Side-chain substitutions in a minibinder designed against FliS

The target was the bacterial flagellar protein FliS.

Target sequence: MSINSMGYEAYRKTQIQTADQGSLILMCYDGAINSLKKAREAQQEHDYQTRAHALGKAQNILWELTNSLNHSAGEIADNLESLYNYMIRRIVDAGYHNSIEPIDEVISYLQELKGSWEQIIKKSS

Starting binder sequence: MPEKVIELFKKYGFNPNEVVDPKKFRKALGRAVLRDGLLTWEEIEKFPPKSRKFVIEAVEEVAKE

Predicted complex (target, then binder):
């Protein structure tokens, strides 16, 4: 089904000017969490191809979130960068050692951080 | 260490639009979707309308490069 470009343009201008970036960030968090859960399940089933793909996807999501940070926002952006890089290292470690513990650790941190983002986004609306 | 960063988020609160650079995020999202298949079309269709449109536009922008 093709999108009507004229109607799309008008809708796009309105939504971009008022777009809810926070909701997209939360969806990226869900994507990472779901990929890690899939990797955890695949590892328990000895499905190493699915596991590698799922870990890689979670890594890529975290890497993109890291690269999206505004370091002009100060120390919190630097701290968040450090946290994301730590999580990426844990995912790499899980892949290298065929371990589940680092996967569960990263899921836990992402769930906590997602909850904090949800609270902040609700207050900003 | 990671818990300390999470505690700071909980205590002080931050504007996501200030912490995340919207131009960098838009490009990063478009690349992740278009090149890595980070999100399927089915997943994108389930997004709220604002988020769906932003994702489609991000993908279209990268596709023109």
């Amino acid at each position: 089904m093709s999108i009507n470009s004229m109607g799309y343009e008008a809708y796009r201008k309105t939504q971009i000017q008022t777009a809810d970036q926070g909701s997209l960030i939360l969806m990226c968090y869900d994507g990472a969490i779901n990929s890690l859960k899939k990797a955890r399940e695949a590892q328990q089933e000895h499905d190493y191809q699915t596991r590698a793909h799922a870990l890689g996807k979670a890594q890529n999501i975290l890497w993109e979130l890291t690269n999206s940070l505004n370091h002009s926002a100060g120390e919190i952006a630097d701290n968040l960068e450090s946290l994301y890089n730590y999580m990426i290292r844990r995912i790499v470690d899980a892949g290298y050692h065929n371990s589940i513990e680092p996967i569960d650790e990263v899921i836990s941190y992402l769930q906590e951080l997602k909850g904090s983002w949800e609270q902040i986004i609700k207050k900003s609306s | 260490m990671p818990e300390k960063v999470i505690e700071l988020f909980k205590k002080y609160g931050f504007n996501p639009n200030e912490v995340v650079d919207p131009k960098k995020f838009r490009k990063a999202l478009g690349r992740a979707v278009l090149r890595d298949g980070l999100l399927t079309w089915e997943e994108i269709e389930k997004f709220p309308p604002k988020s769906r449109k932003f994702v489609i536009e991000a993908v279209e922008e990268v596709a023109k490069e």

All structures and effects reported here are computational predictions, and real binding may differ.

The first mutant carried F54V in helix 4 of the binder, where the phenylalanine rested against target L24. Computed binding was essentially unchanged, and the starting design remained the parent, the best design so far and the basis for the next mutant. Valine still reached L24, which suggested that this contact did not require an aromatic ring.

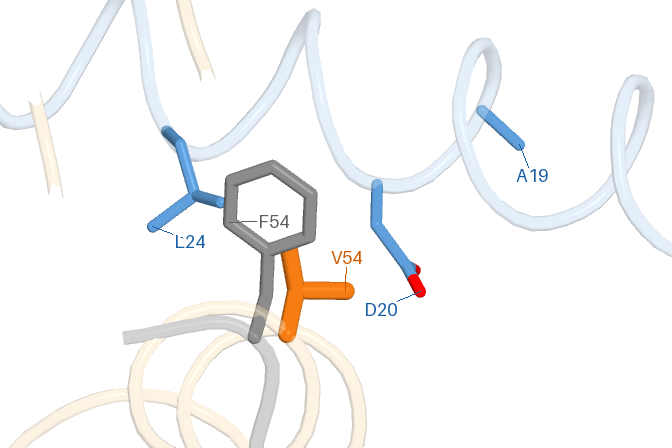
Binder mutation F54V, with the old side chain in gray, the new one in orange and target residues A19, D20 and L24 in blue. Here and below, any dashes link polar atoms that lie close in one sampled model; the text counts only contacts that most of the models share.

I56L altered a helix 4 residue that had no consistent contact with FliS. The mutant ranked level with the parent and was not kept. Leucine did not engage the target either, as might be expected of an exchange between isomers outside the interface.

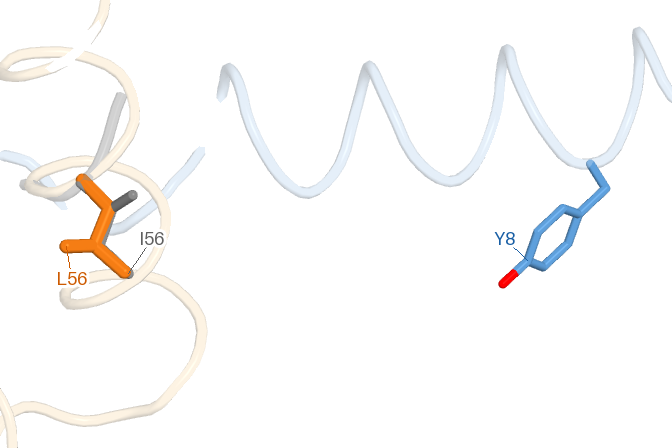
Binder mutation I56L, shown with target Y8.

In the same helix, K50L replaced a lysine that only grazed target T18. The predicted effect was neutral, and the parent was retained. Leucine found no stable partner, and the neighbouring binder residue S51 lost its contact with target L24. Added hydrophobicity apparently offered little without a surface to cover.

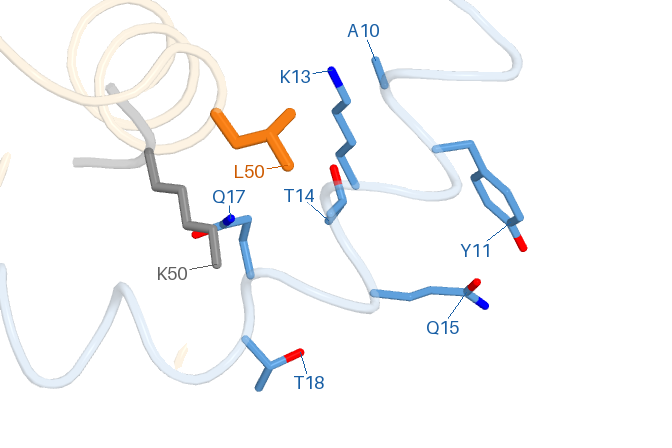
Binder mutation K50L, with target residues including K13, T14, Q17 and T18.

E18H and D36G were introduced together. Binder E18, in the loop after helix 1, formed a backbone hydrogen bond to target N70, while D36 in helix 2 lightly touched target N60. The modelled interaction became weaker, and both mutations were discarded. The mutant could not be placed reliably on FliS, so no contacts explained the loss. Glycine may have loosened helix 2, but its effect could not be separated from that of the histidine.

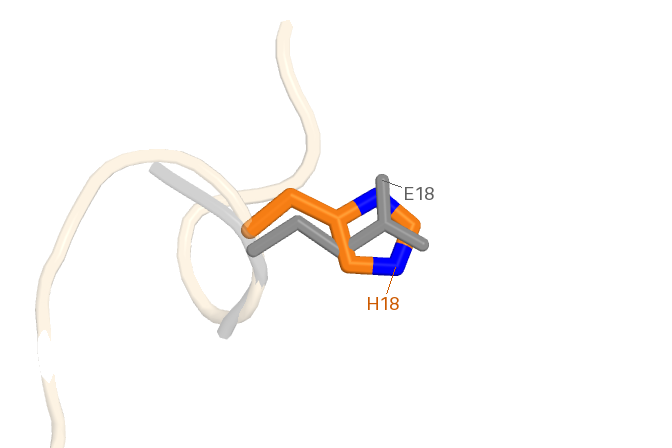
Binder mutation E18H, with no target residue near enough to be drawn.

F47A and P48E changed adjacent binder loop residues, of which the phenylalanine lay against target M27 and the proline just reached it. The pair made no appreciable difference to the ranking and was not carried forward. Neither new residue held a contact with the target, implying that the packing of this loop on M27 contributed little in this parent.

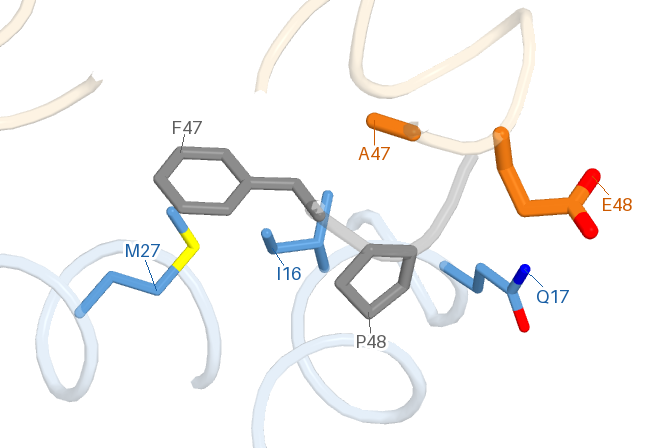
Binder mutations F47A and P48E, with target I16, Q17 and M27.

The next mutant combined K24H and F25H in helix 2. Binder K24 leaned on target S68, and binder F25 sat among target Q21, L24, I25, C28 and S68. The result was a large predicted loss, and the parent stood. No dependable binding arrangement emerged. Histidine is smaller and more polar than phenylalanine and probably suited this largely nonpolar pocket poorly, although K24H may have shared the responsibility.

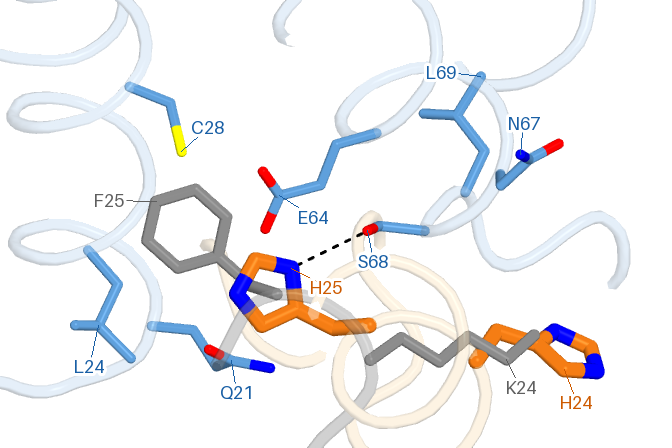
Binder mutations K24H and F25H, with target residues including Q21, L24, C28 and S68.

F25E changed the same pocket-filling phenylalanine on its own. Computed binding went down, and the mutant was rejected. Its position on FliS was again uncertain, but here the loss could be assigned to a single binder residue. A carboxylate is costly to remove from water, and target L24, I25 and C28 would presumably offer it no compensation.

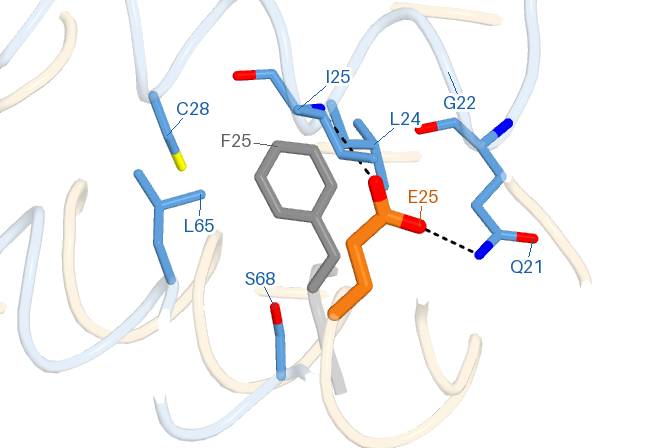
Binder mutation F25E, with target residues including L24, I25, C28 and L65.

F25A removed the ring from that pocket and was paired with E57F, at a helix 4 position with no regular target partner. This mutant ranked lower and was dropped. It had no well-defined placement on the target. The role of E57F was not isolated, but the histidine, glutamate and alanine results were all consistent with a need for both bulk and hydrophobicity at binder position 25.

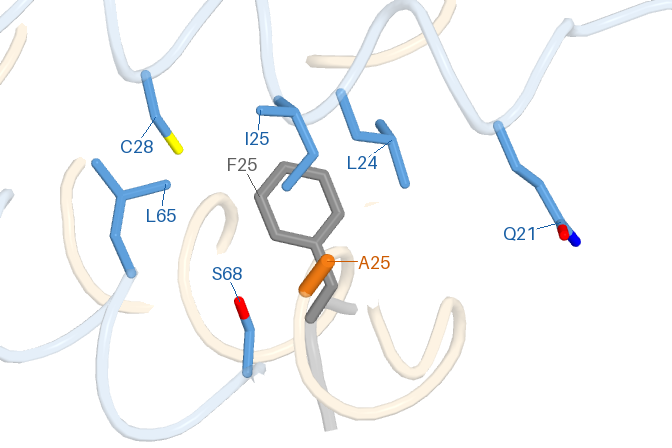
Binder mutation F25A, with target residues including Q21, L24, I25 and C28.

A32E and L38K introduced charges into helix 2 and the following loop. Binder A32 had brushed target E64, while L38 packed against target I61 and made a backbone hydrogen bond to target K57. The predicted effect was negative, so neither was kept. The complex was too uncertain for new contacts to be assigned. The glutamate may have been repelled by target E64, and the lysine would have brought a positive charge near target K57 at the expense of nonpolar packing.

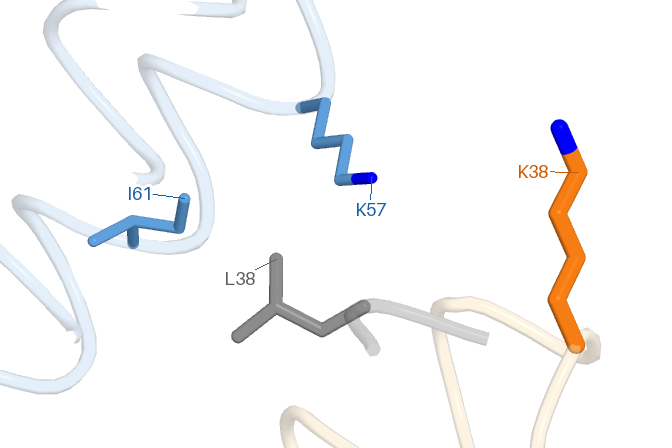
Binder mutation L38K, superimposed on the parent's pose, with target K57 and I61.

S51L enlarged a small polar residue in helix 4 that touched target L24. The modelled interaction became much stronger, and this mutant became the parent. Leucine kept the L24 contact and extended to target I16 and D20, probably filling a partly hydrophobic space that serine had left open. Elsewhere, binder K24 reached target N67, binder R26 settled against target K13 despite their like charges, and binder L38 lost its packing on target I61. The contrast with K50L suggested that a leucine helped in this helix when it faced a surface it could bury.

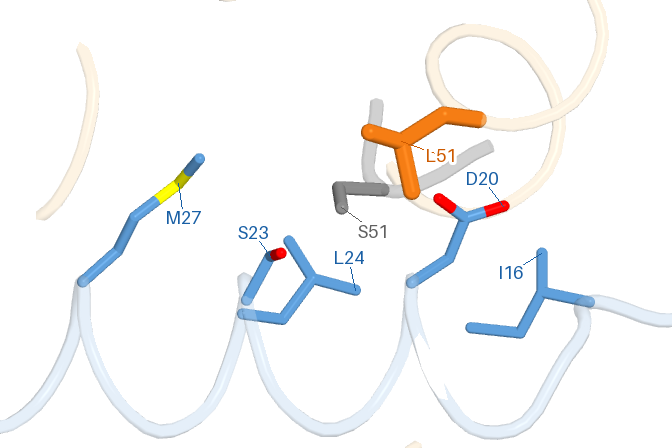
Binder mutation S51L, with target I16, D20, S23, L24 and M27.

On this background, A28S added a hydroxyl group to a helix 2 alanine that lay against target E64. Computed binding stayed about the same, and alanine was retained. Serine preserved the packing and hydrogen-bonded to both the side chain and the backbone of E64, while binder K53 gained a contact with target T14 and binder L39 lost one with target M27. The new hydrogen bonds may simply have replaced those that the same groups would otherwise make with water.

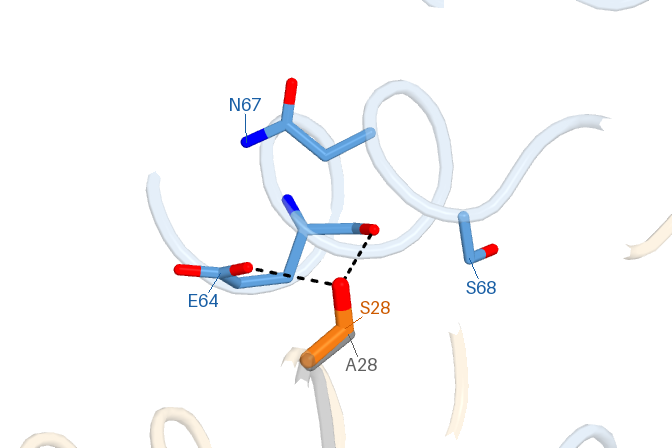
Binder mutation A28S, with target E64, N67 and S68.

E61S replaced a helix 4 glutamate that formed a salt bridge with target K13. A predicted loss followed, and the mutation was set aside. Serine made no lasting contact with FliS, and binder F14 also parted from target W117. The acidic side chain was probably useful because it balanced K13, which lay close to the positive charge of binder R26.

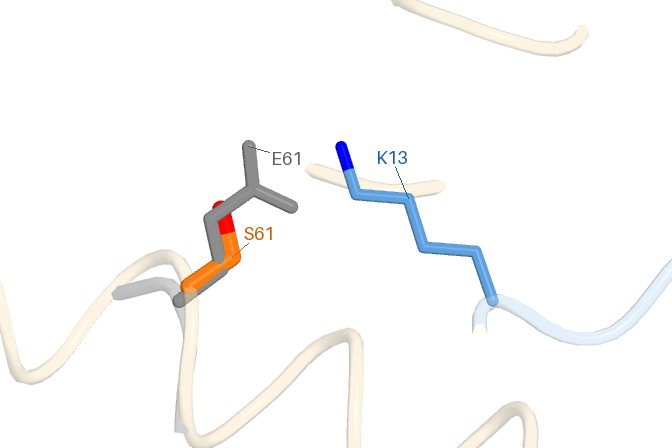
Binder mutation E61S, shown with target K13.

N15K affected the loop after helix 1, where the asparagine made marginal contact with target T18, I120 and S124. The mutant ranked higher and became the new parent, carrying N15K alongside S51L. The lysine itself only skimmed I120 and S124, but packing shifted around helix 1. Binder M1 gained target Y86 and Y109, and binder P2 gained target L113, whereas binder V5, I6 and F9 lost target L83, E112 and L113, respectively. These mixed changes did not clearly explain the gain.

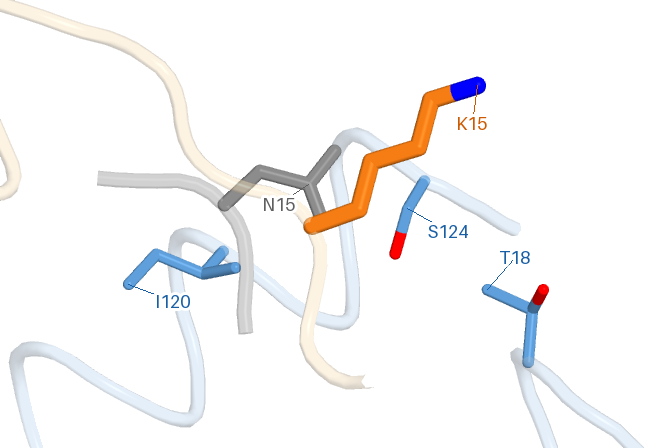
Binder mutation N15K, with target T18, I120 and S124.

V5I was then combined with N17D. Binder V5 in helix 1 fitted against target N79, L80 and L113, and the loop residue N17 loosely approached target T18, Q21 and N70. Computed binding went down, leaving the parent in place. Isoleucine touched target N79 and L83 but no longer L80 or L113, and aspartate rested on target T18. Binder I6 gained packing and binder K10 formed a salt bridge with target E112, but the contacts recently acquired by binder M1 and P2 disappeared. The larger isoleucine may have displaced helix 1, though the new charge in the loop could also have been responsible.

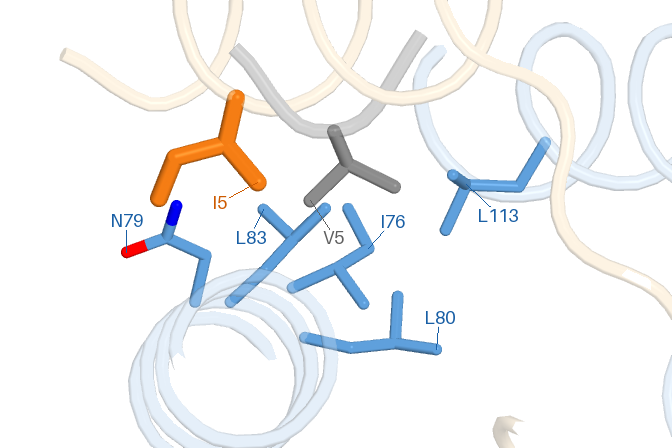
Binder mutation V5I, with target I76, N79, L80, L83 and L113.

F54I changed the helix 4 phenylalanine, which still lay against target L24. The predicted effect was negative, and phenylalanine was kept. Isoleucine contacted target T14, I16 and D20 instead of L24, and new hydrogen bonds from binder N17 to target Q21 and from binder K50 to target Q17 did not offset the change. Since the neutral F54V had preserved the L24 contact, its loss may have mattered more than removal of the ring, although valine was tested in a different parent.

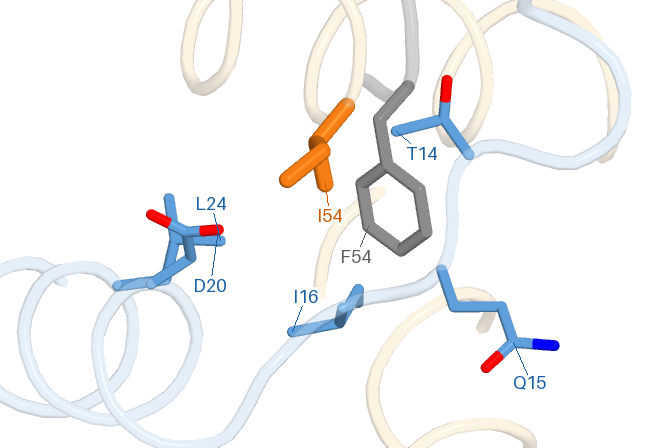
Binder mutation F54I, with target residues including T14, I16, D20 and L24.

K10E in helix 1 and A32L in helix 2 changed residues that had no persistent target contact in this parent. Together they gave a predicted gain, and both passed into the new parent. Binder E10 remained unengaged, whereas L32 packed against target I61 and E64, and binder L38 recovered its contact with I61. Better coverage of this hydrophobic target residue seemed the likeliest explanation, but neither mutation was tested alone, and the charge reversal may have contributed.

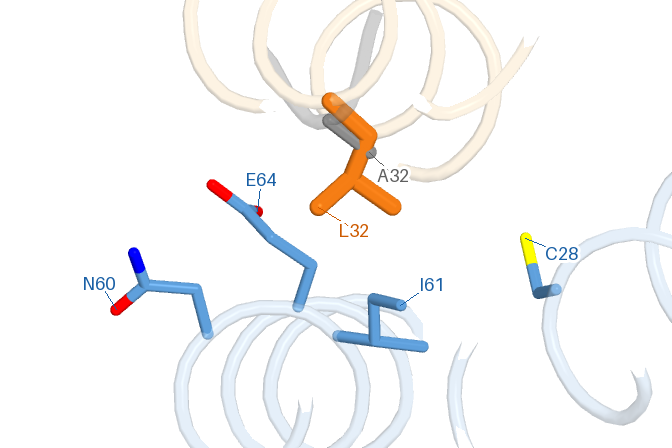
Binder mutation A32L, with target C28, N60, I61 and E64.

F14K replaced a binder loop residue that rested on target I76, and the accompanying V33L altered a helix 2 residue with no steady partner on FliS. The modelled interaction became much weaker, and the pair was rejected. Lysine left I76 and only grazed target I120, while L33 stayed out of contact. Binder P16 gained target W117, but binder M1 and P2 lost target Y109 and L113, and binder N17 lost its backbone hydrogen bond to target T18. Removal of an aromatic anchor plausibly unsettled the loop and helix 1, although an effect of V33L could not be excluded.

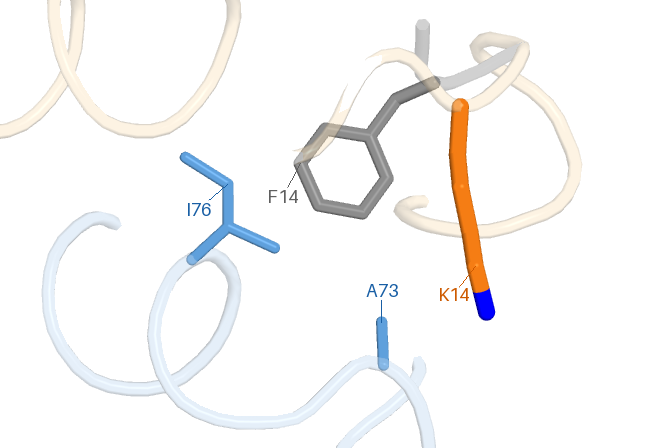
Binder mutation F14K, with target A73 and I76.

I6V and E18S each shortened a binder side chain. I6 in helix 1 lightly touched target E112 and S116, and E18 made its backbone hydrogen bond to target N70. The mutant ranked lower and was not adopted. Valine retained only a faint contact with S116, serine preserved the bond to N70, and binder N17 exchanged its backbone hydrogen bond to target T18 for a hydrogen bond to target Q21. These modest changes did not reveal which mutation caused the loss.

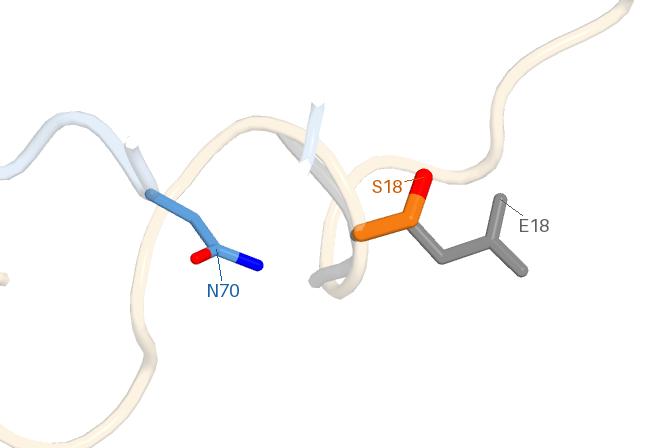
Binder mutation E18S, shown with target N70.

The best design overall therefore carried K10E, N15K, A32L and S51L. It ranked far higher than the starting design, and its interface was predicted with confidence.

Final binder sequence: MPEKVIELFEKYGFKPNEVVDPKKFRKALGRLVLRDGLLTWEEIEKFPPKLRKFVIEAVEEVAKE

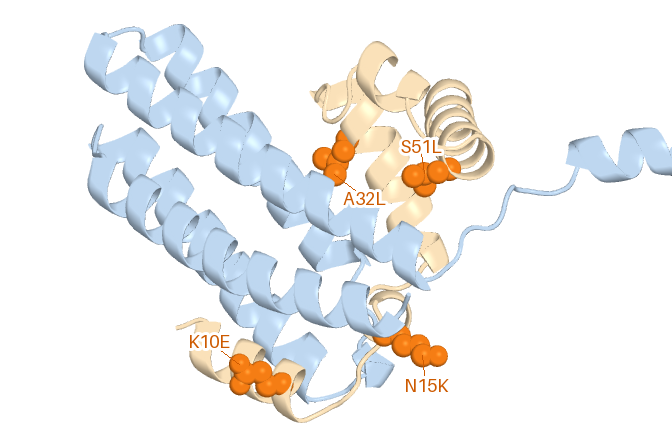
The final complex, with FliS in pale blue, the binder in pale orange and the side chains that differ from the starting design as orange spheres.

Taken together, the predictions favoured large hydrophobic side chains over the target surface formed by I16, L24, I25, C28 and I61. Binder F25 was the clearest requirement, since every mutant lacking it ranked lower. Leucine at binder position 51 gave the largest predicted gain, and position 54 appeared to need a side chain that still reached target L24. Leucines at binder positions 32 and 38 covered target I61, although the evidence for them came from paired mutations. On the other side of the interface, the preferred design placed binder V5 against target L80 and L113, binder F9 against target I76 and W117, and binder F14 against target I76. Binder residues 18, 19 and 21 added backbone hydrogen bonds to target N70 and S68.

Among charged residues, the predictions favoured a glutamate at binder position 61, opposite target K13, and, for less evident reasons, a lysine at position 15. They argued against small or polar residues at binder position 25 and, less conclusively, against charges at positions 14, 32 and 38. Hydrophobic residues with no target surface to cover, and extra hydrogen bonds from binder position 28 to target E64, brought no predicted benefit.